Designing an antibody Fv against an RRM domain-containing protein

The target is an RRM domain-containing protein from Mesangiospermae: MDCVVQNYTAGNPAPVLYVKNLAKDVIADDFYYIFGSLFGSVEAAKSGLQVKLMQEGRMRGQAFLTFPSIELAHLALNRVNGYVLKGKPMIIQFGRNPLLLKLDLVHLLYNR

The starting Fv, numbered sequentially along each chain: VH: QVQLQESGAEVMKPGASVKISCKATGYTSNNNYIEWVKQRPGHGLEWIGEILTGSGRTYYNEKFKGKATFTADTSSNTAYMQLSSLTSEDSAVYYCARLIIDGMYWGQGTTLTVSS VL: DIELTQSPATLSVTPGDSVSLSCRASQSVNKLLHWYQQKSHESPRLLIKYATKLESGIPSRFSGSGSGTDFTLSINSVETEDFGMYFCQQLASKPFTFGGGTKLEIK

Co-folded model of the target and the binder:
């Protein structure tokens, strides 16, 4: 049963997906390949999808994916949640406005 | 533009198995979602499930588990649906379709007749 | 499974009439709903995507509205080419179910 699609609301709808449980060797191009199947091509995914991959620190193994619209983020969540990428199933949910924004700001300050 | 071409009509006996093909042309990726849909007069459209051709990842509508099996051949850009233990309830038009963010784009359909 | 209920089952009209077709979902599908037209012996044809977005090449007399559970396909001034079956499909949860259809026929 896909509980995330049927019973889960991750807060306010947003065009951002939060991805957890990523293998250590995942790179941004992996997302363009995977989501190319939804966008129609890898080139379309590179144009439409913004990938922020956390590769160090306590957020390692996590990513934020920004879609052109809330509807497309929702469709992507429904299609791709649980996809096994490099040996680990991705756990995908909508990004949360206040909490995820604060985490993004902390990450930006830390990278300085 | 992507085009989907399905195999021709089939006439089968009860208890047999059949394999319907769906060849995709006009795109460069081998990693595509292919949907399968059944249409029987009086029963509307039923989503059977999907395959992601590059990985072989499948999802089946519970109603069709044990009836339908999806496979794909990435070298020929062809997806397949096998229907097993055929009965008259399996007589229908079967569509393959490509589902992307721009919409859903259909093959021409394959008519299956299971005659007793 | 998310059930889609289309009404009416049959709609008999004269060319030039304006009509509305209903699709109701058993739970929220947000805007993840497509509308299709199917003429006899043809594959479905995408008309409206994401509840409200007109597909390229579809006449502007077609429009879609709604979100959540209640959706409407509208045809302003029906033309003879518009007669056929109309289906909705949700893409919010697998299985990606279809409605039972509305037959648009000439009166």

Every structure and every effect on binding here is a computed prediction, not a measurement.

1. Does heavy L52Y, in CDR-H2, reduce affinity for the target? Prediction: yes, affinity seems to drop sharply. Heavy Leu52 rests against target Tyr83, and with tyrosine the candidate has no reliably modelled pose. The larger ring may not fit there.

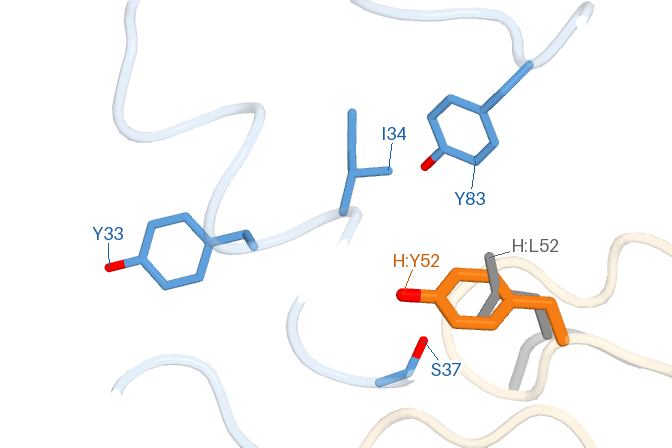
Heavy L52Y near target Tyr33 and Tyr83, with the old side chain gray, the new one orange and target residues blue. In every panel, a dashed line is a polar contact in that particular model; some don't hold up in repeat predictions, and the text doesn't count them.

2. Does heavy N31D, in CDR-H1, leave the target bound more firmly than the parent sequence does? Prediction: no, about as firmly. Aspartate keeps the contact with target Tyr33 and adds a backbone hydrogen bond to target Ser37, while light Lys94 leaves target Arg79. The mutation is not kept.

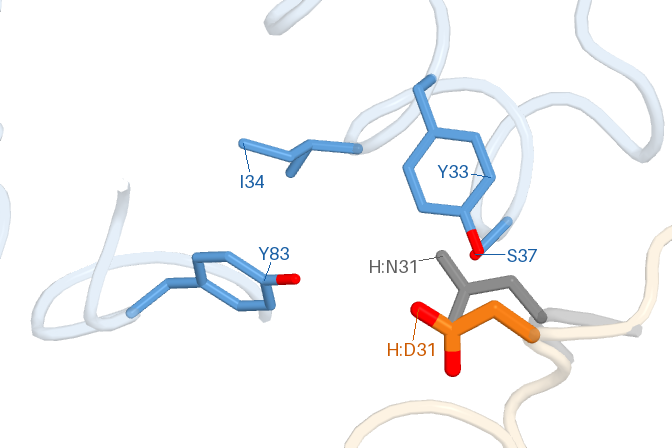
Heavy N31D with target Tyr33 and Ser37.

3. How does heavy L99P, in CDR-H3, compare with the parent sequence in affinity? Prediction: it matches closely. Proline touches target Arg79 as leucine does. Neighbouring heavy Ile100 loses target Leu38 and Gly40, apparently at little net cost. The parent sequence stays.

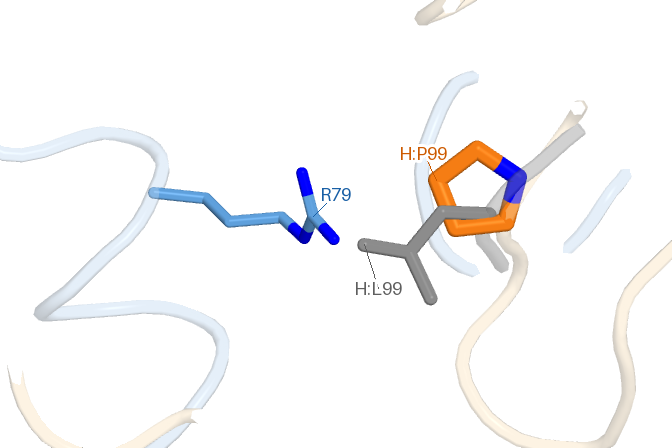
Heavy L99P with target Arg79.

4. Does binding get worse or better with heavy I100F, in CDR-H3? Prediction: worse, most likely. Isoleucine lies against target Leu38 and Gly40, whereas phenylalanine reaches only Gly40. Losing the hydrophobic contact with Leu38 may be the cost.

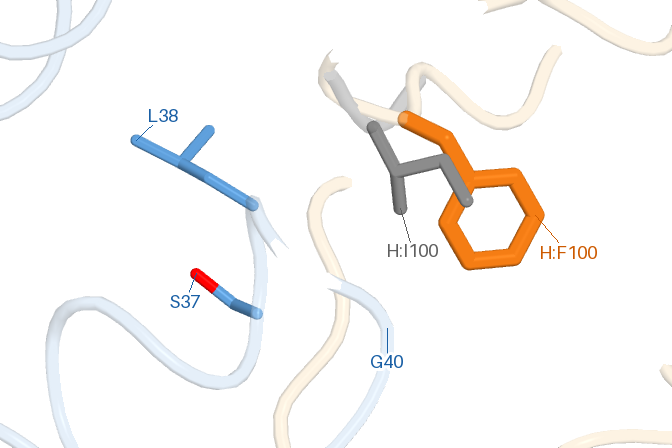
Heavy I100F with target Ser37, Leu38 and Gly40.

5. Is light Y50L/L91M, spanning CDR-L2 and CDR-L3, at least as good as the parent sequence? Prediction: no, it falls far short. Light Tyr50 covers target Glu71, Leu72 and Leu75, while light Leu91 touches Leu75 and hydrogen-bonds through its backbone to target Asn78. The candidate cannot be placed with confidence, and neither mutation can be blamed alone.

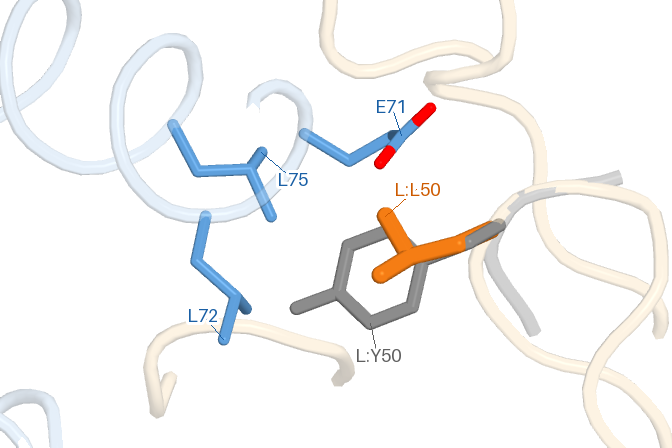
Light Y50L with target Glu71, Leu72 and Leu75.

6. Does heavy R57P/light L32G, in CDR-H2 and CDR-L1, reduce affinity? Prediction: yes, it seems to fall steeply. Heavy Arg57 hydrogen-bonds to the target backbone at Arg79 and Asn81 and leans on Tyr83; light Leu32 meets target Glu71 and His74. No dependable pose emerges. Proline cannot donate those bonds and glycine has no side chain to pack, so either or both could be responsible.

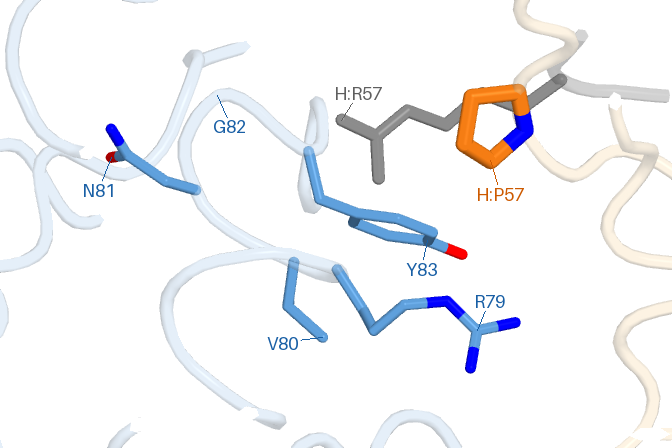
Heavy R57P, laid onto the parent's pose, with target Arg79, Asn81 and Tyr83.

7. Does light Y50V leave the target bound more firmly? Prediction: no, less firmly. Valine retains target Glu71 but loses Leu72 and Leu75, suggesting that the tyrosine ring supplies the reach needed to cover this hydrophobic face of the helix. The starting design remains the parent sequence.

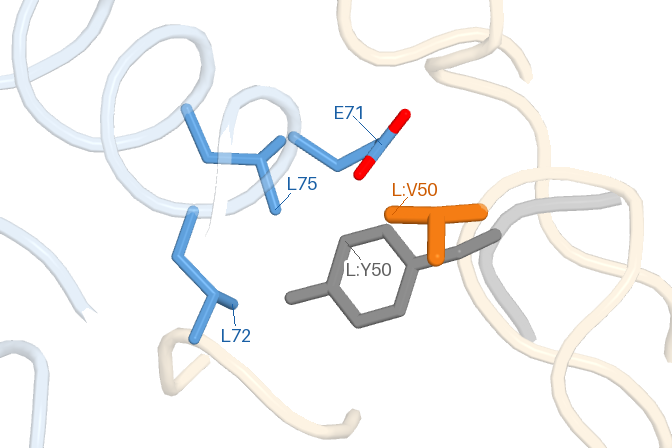
Light Y50V with target Glu71, Leu72 and Leu75.

8. How does heavy L99F compare with the parent sequence in affinity? Prediction: it outperforms the parent. Leucine touches only target Arg79; phenylalanine also reaches target Leu38 and Leu75. The ring probably fills a hydrophobic space that leucine and proline leave open, outweighing contacts lost elsewhere with target Asn78 and Arg79. The mutation is carried forward.

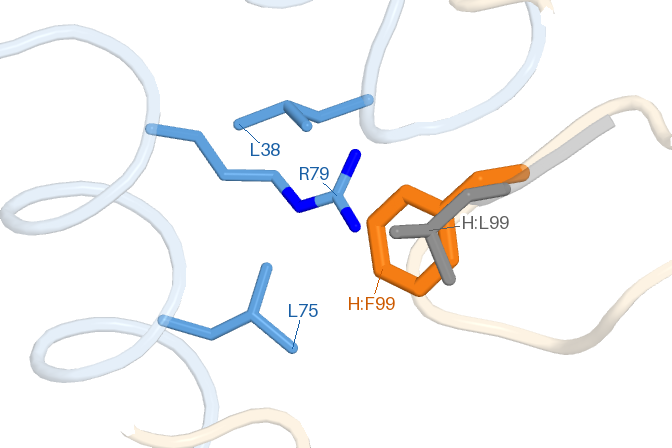
Heavy L99F with target Leu38, Leu75 and Arg79.

9. Is binding worse or better with heavy E50G, in CDR-H2? Prediction: much worse, most likely. Glutamate forms a salt bridge with target Arg79, while glycine makes no lasting contact. Heavy Arg57 also loses its bond to the Arg79 backbone. New contacts nearby apparently cannot replace the charge pairing.

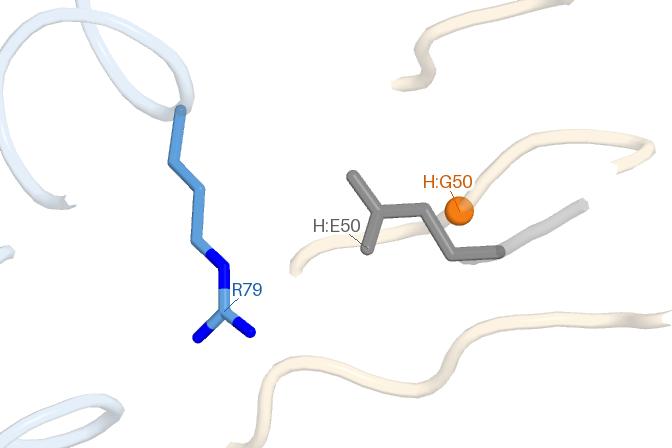
Heavy E50G with target Arg79.

10. Does heavy I100L at least equal the parent sequence? Prediction: no, it falls short. Like phenylalanine, leucine keeps target Gly40 but loses Leu38, and in both candidates heavy Arg98 loses its hydrogen bond to the Gly40 backbone. Isoleucine's branching close to the backbone seems to matter beyond hydrophobicity alone.

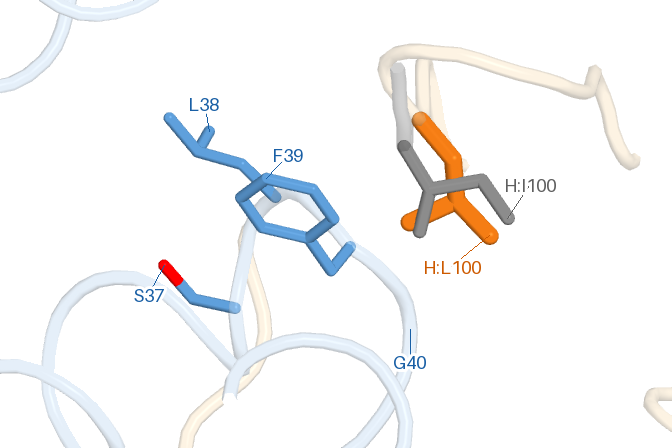
Heavy I100L with target Leu38, Phe39 and Gly40.

11. Does light L91K reduce affinity? Prediction: yes, it seems to decrease greatly. In the current parent, leucine only grazes target Leu75, Asn78 and Arg79. Lysine lies against Leu75 but brings a positive charge close to Arg79, and heavy Phe99 loses target Leu38 and Arg79. Repulsion plausibly outweighs a new salt bridge between light Lys53 and target Glu71.

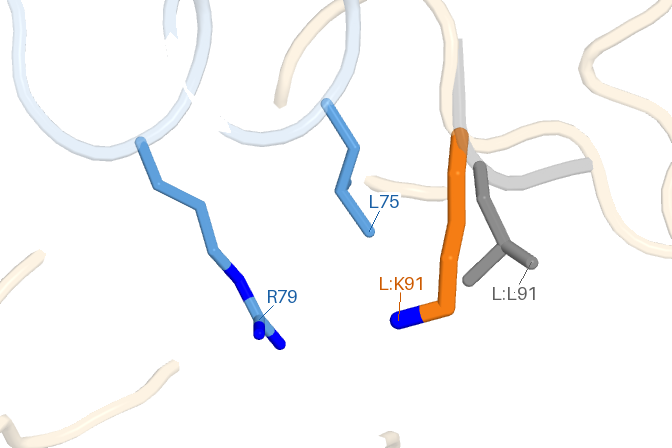
Light L91K with target Leu75 and Arg79.

12. Does light N30L/F96Q, in CDR-L1 and CDR-L3, hold the target more firmly than the parent sequence? Prediction: yes, more firmly. Light Leu30 trades a hydrogen bond to target His74 for packing against it, and light Gln96 merely brushes target Arg79, where phenylalanine sits closely. Meanwhile heavy Asn31 gains hydrogen bonds to target Ser37, and heavy Tyr33 regains Arg79. The credit cannot be divided, and both mutations are kept.

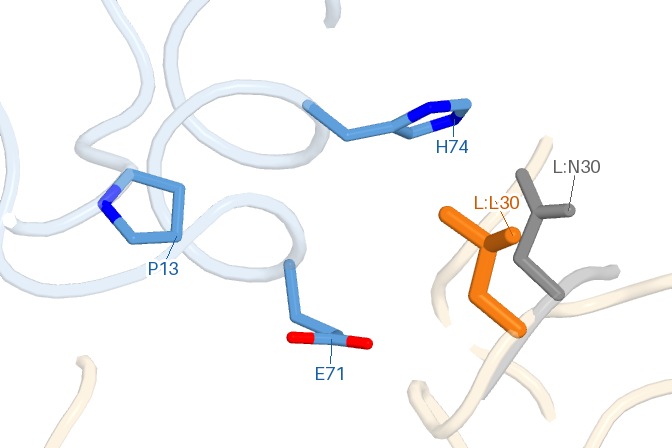
Light N30L with target Pro13, Glu71 and His74.

13. How does light P95T, in CDR-L3, compare in affinity? Prediction: it surpasses the parent sequence. Neither residue makes steady contact with the target, so direct contacts do not explain the gain. Perhaps the loop settles differently without proline: light Lys94 now meets target Asn78 and heavy Glu50 presses against target Arg79, although CDR-H2 gives up some contact with target Val80 and Tyr83. The mutation is carried forward.

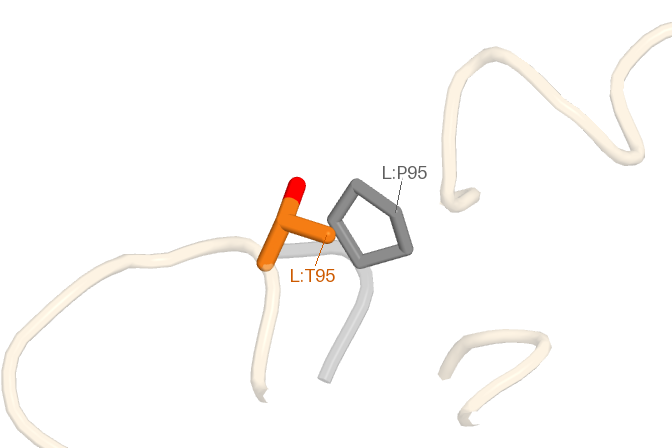
Light P95T, with no target residue near enough to draw.

14. Does binding get worse or better with heavy N31S? Prediction: most likely neither. Serine keeps the backbone hydrogen bond to target Ser37 but loses the side-chain bond and the contact with target Tyr33. As with aspartate, the side chain's identity seems to matter little. Asparagine stays.

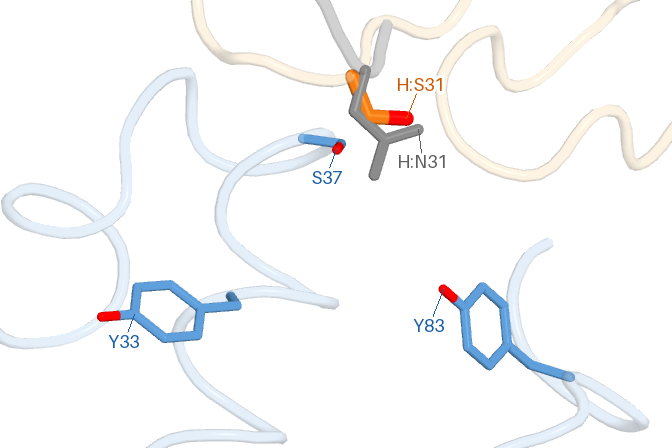
Heavy N31S with target Tyr33, Ser37 and Tyr83.

15. Does light A92P, in CDR-L3, clear the bar set by the parent sequence? Prediction: no, it misses by a wide margin. Alanine's backbone hydrogen-bonds to target His74 and Asn78. Proline keeps only the Asn78 bond, and light Lys94 loses its contact with that residue. Proline's rigid ring and missing amide hydrogen probably suit this spot poorly.

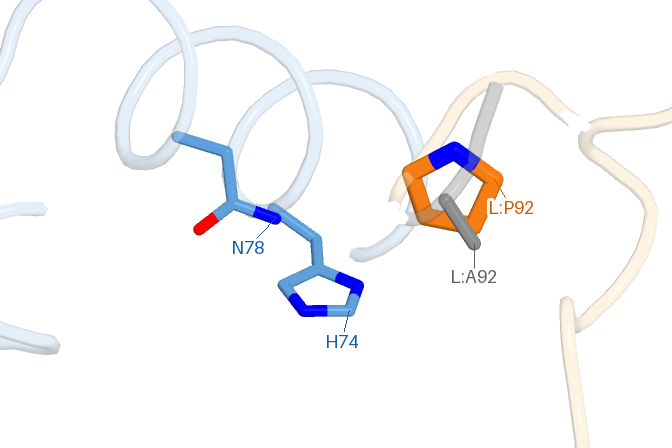
Light A92P with target His74 and Asn78, the parent laid onto the candidate's pose.

The best design carries heavy L99F and light N30L/P95T/F96Q, and is predicted to bind far better than the start: VH: QVQLQESGAEVMKPGASVKISCKATGYTSNNNYIEWVKQRPGHGLEWIGEILTGSGRTYYNEKFKGKATFTADTSSNTAYMQLSSLTSEDSAVYYCARFIIDGMYWGQGTTLTVSS VL: DIELTQSPATLSVTPGDSVSLSCRASQSVLKLLHWYQQKSHESPRLLIKYATKLESGIPSRFSGSGSGTDFTLSINSVETEDFGMYFCQQLASKTQTFGGGTKLEIK

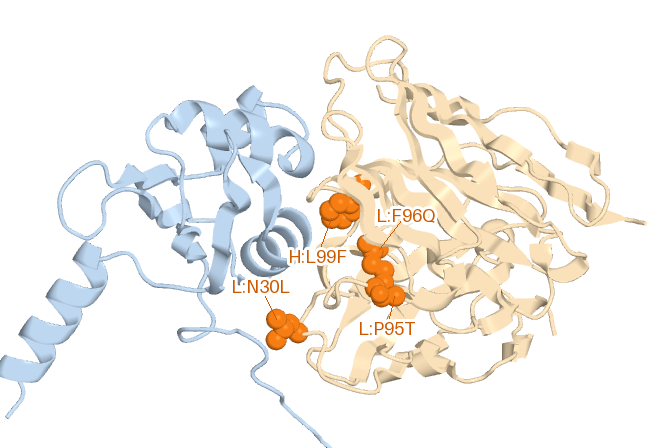
The final complex, with the target pale blue, the binder pale orange and side chains changed from the start as orange spheres.

What, then, does this target want? The predictions favor acidic partners for target Arg79, supplied by heavy Glu50 and the unvaried heavy Glu35, with an aromatic ring at heavy 99 spanning target Leu38, Leu75 and Arg79. They favor isoleucine at heavy 100 against target Leu38, and tyrosine at light 50 across target Leu72 and Leu75. Heavy Leu52 and Arg57 hold the region around target Tyr83, while light Ala92 offers its backbone to target His74 and Asn78. Light Leu30 and Gln96 are favored as a pair, light Thr95 seems to help indirectly, and heavy 31 tolerates small polar residues.

The predictions disfavor positive charge at light 91, tyrosine's bulk at heavy 52, a short side chain at light 50, removal of the acid at heavy 50, and proline at light 92.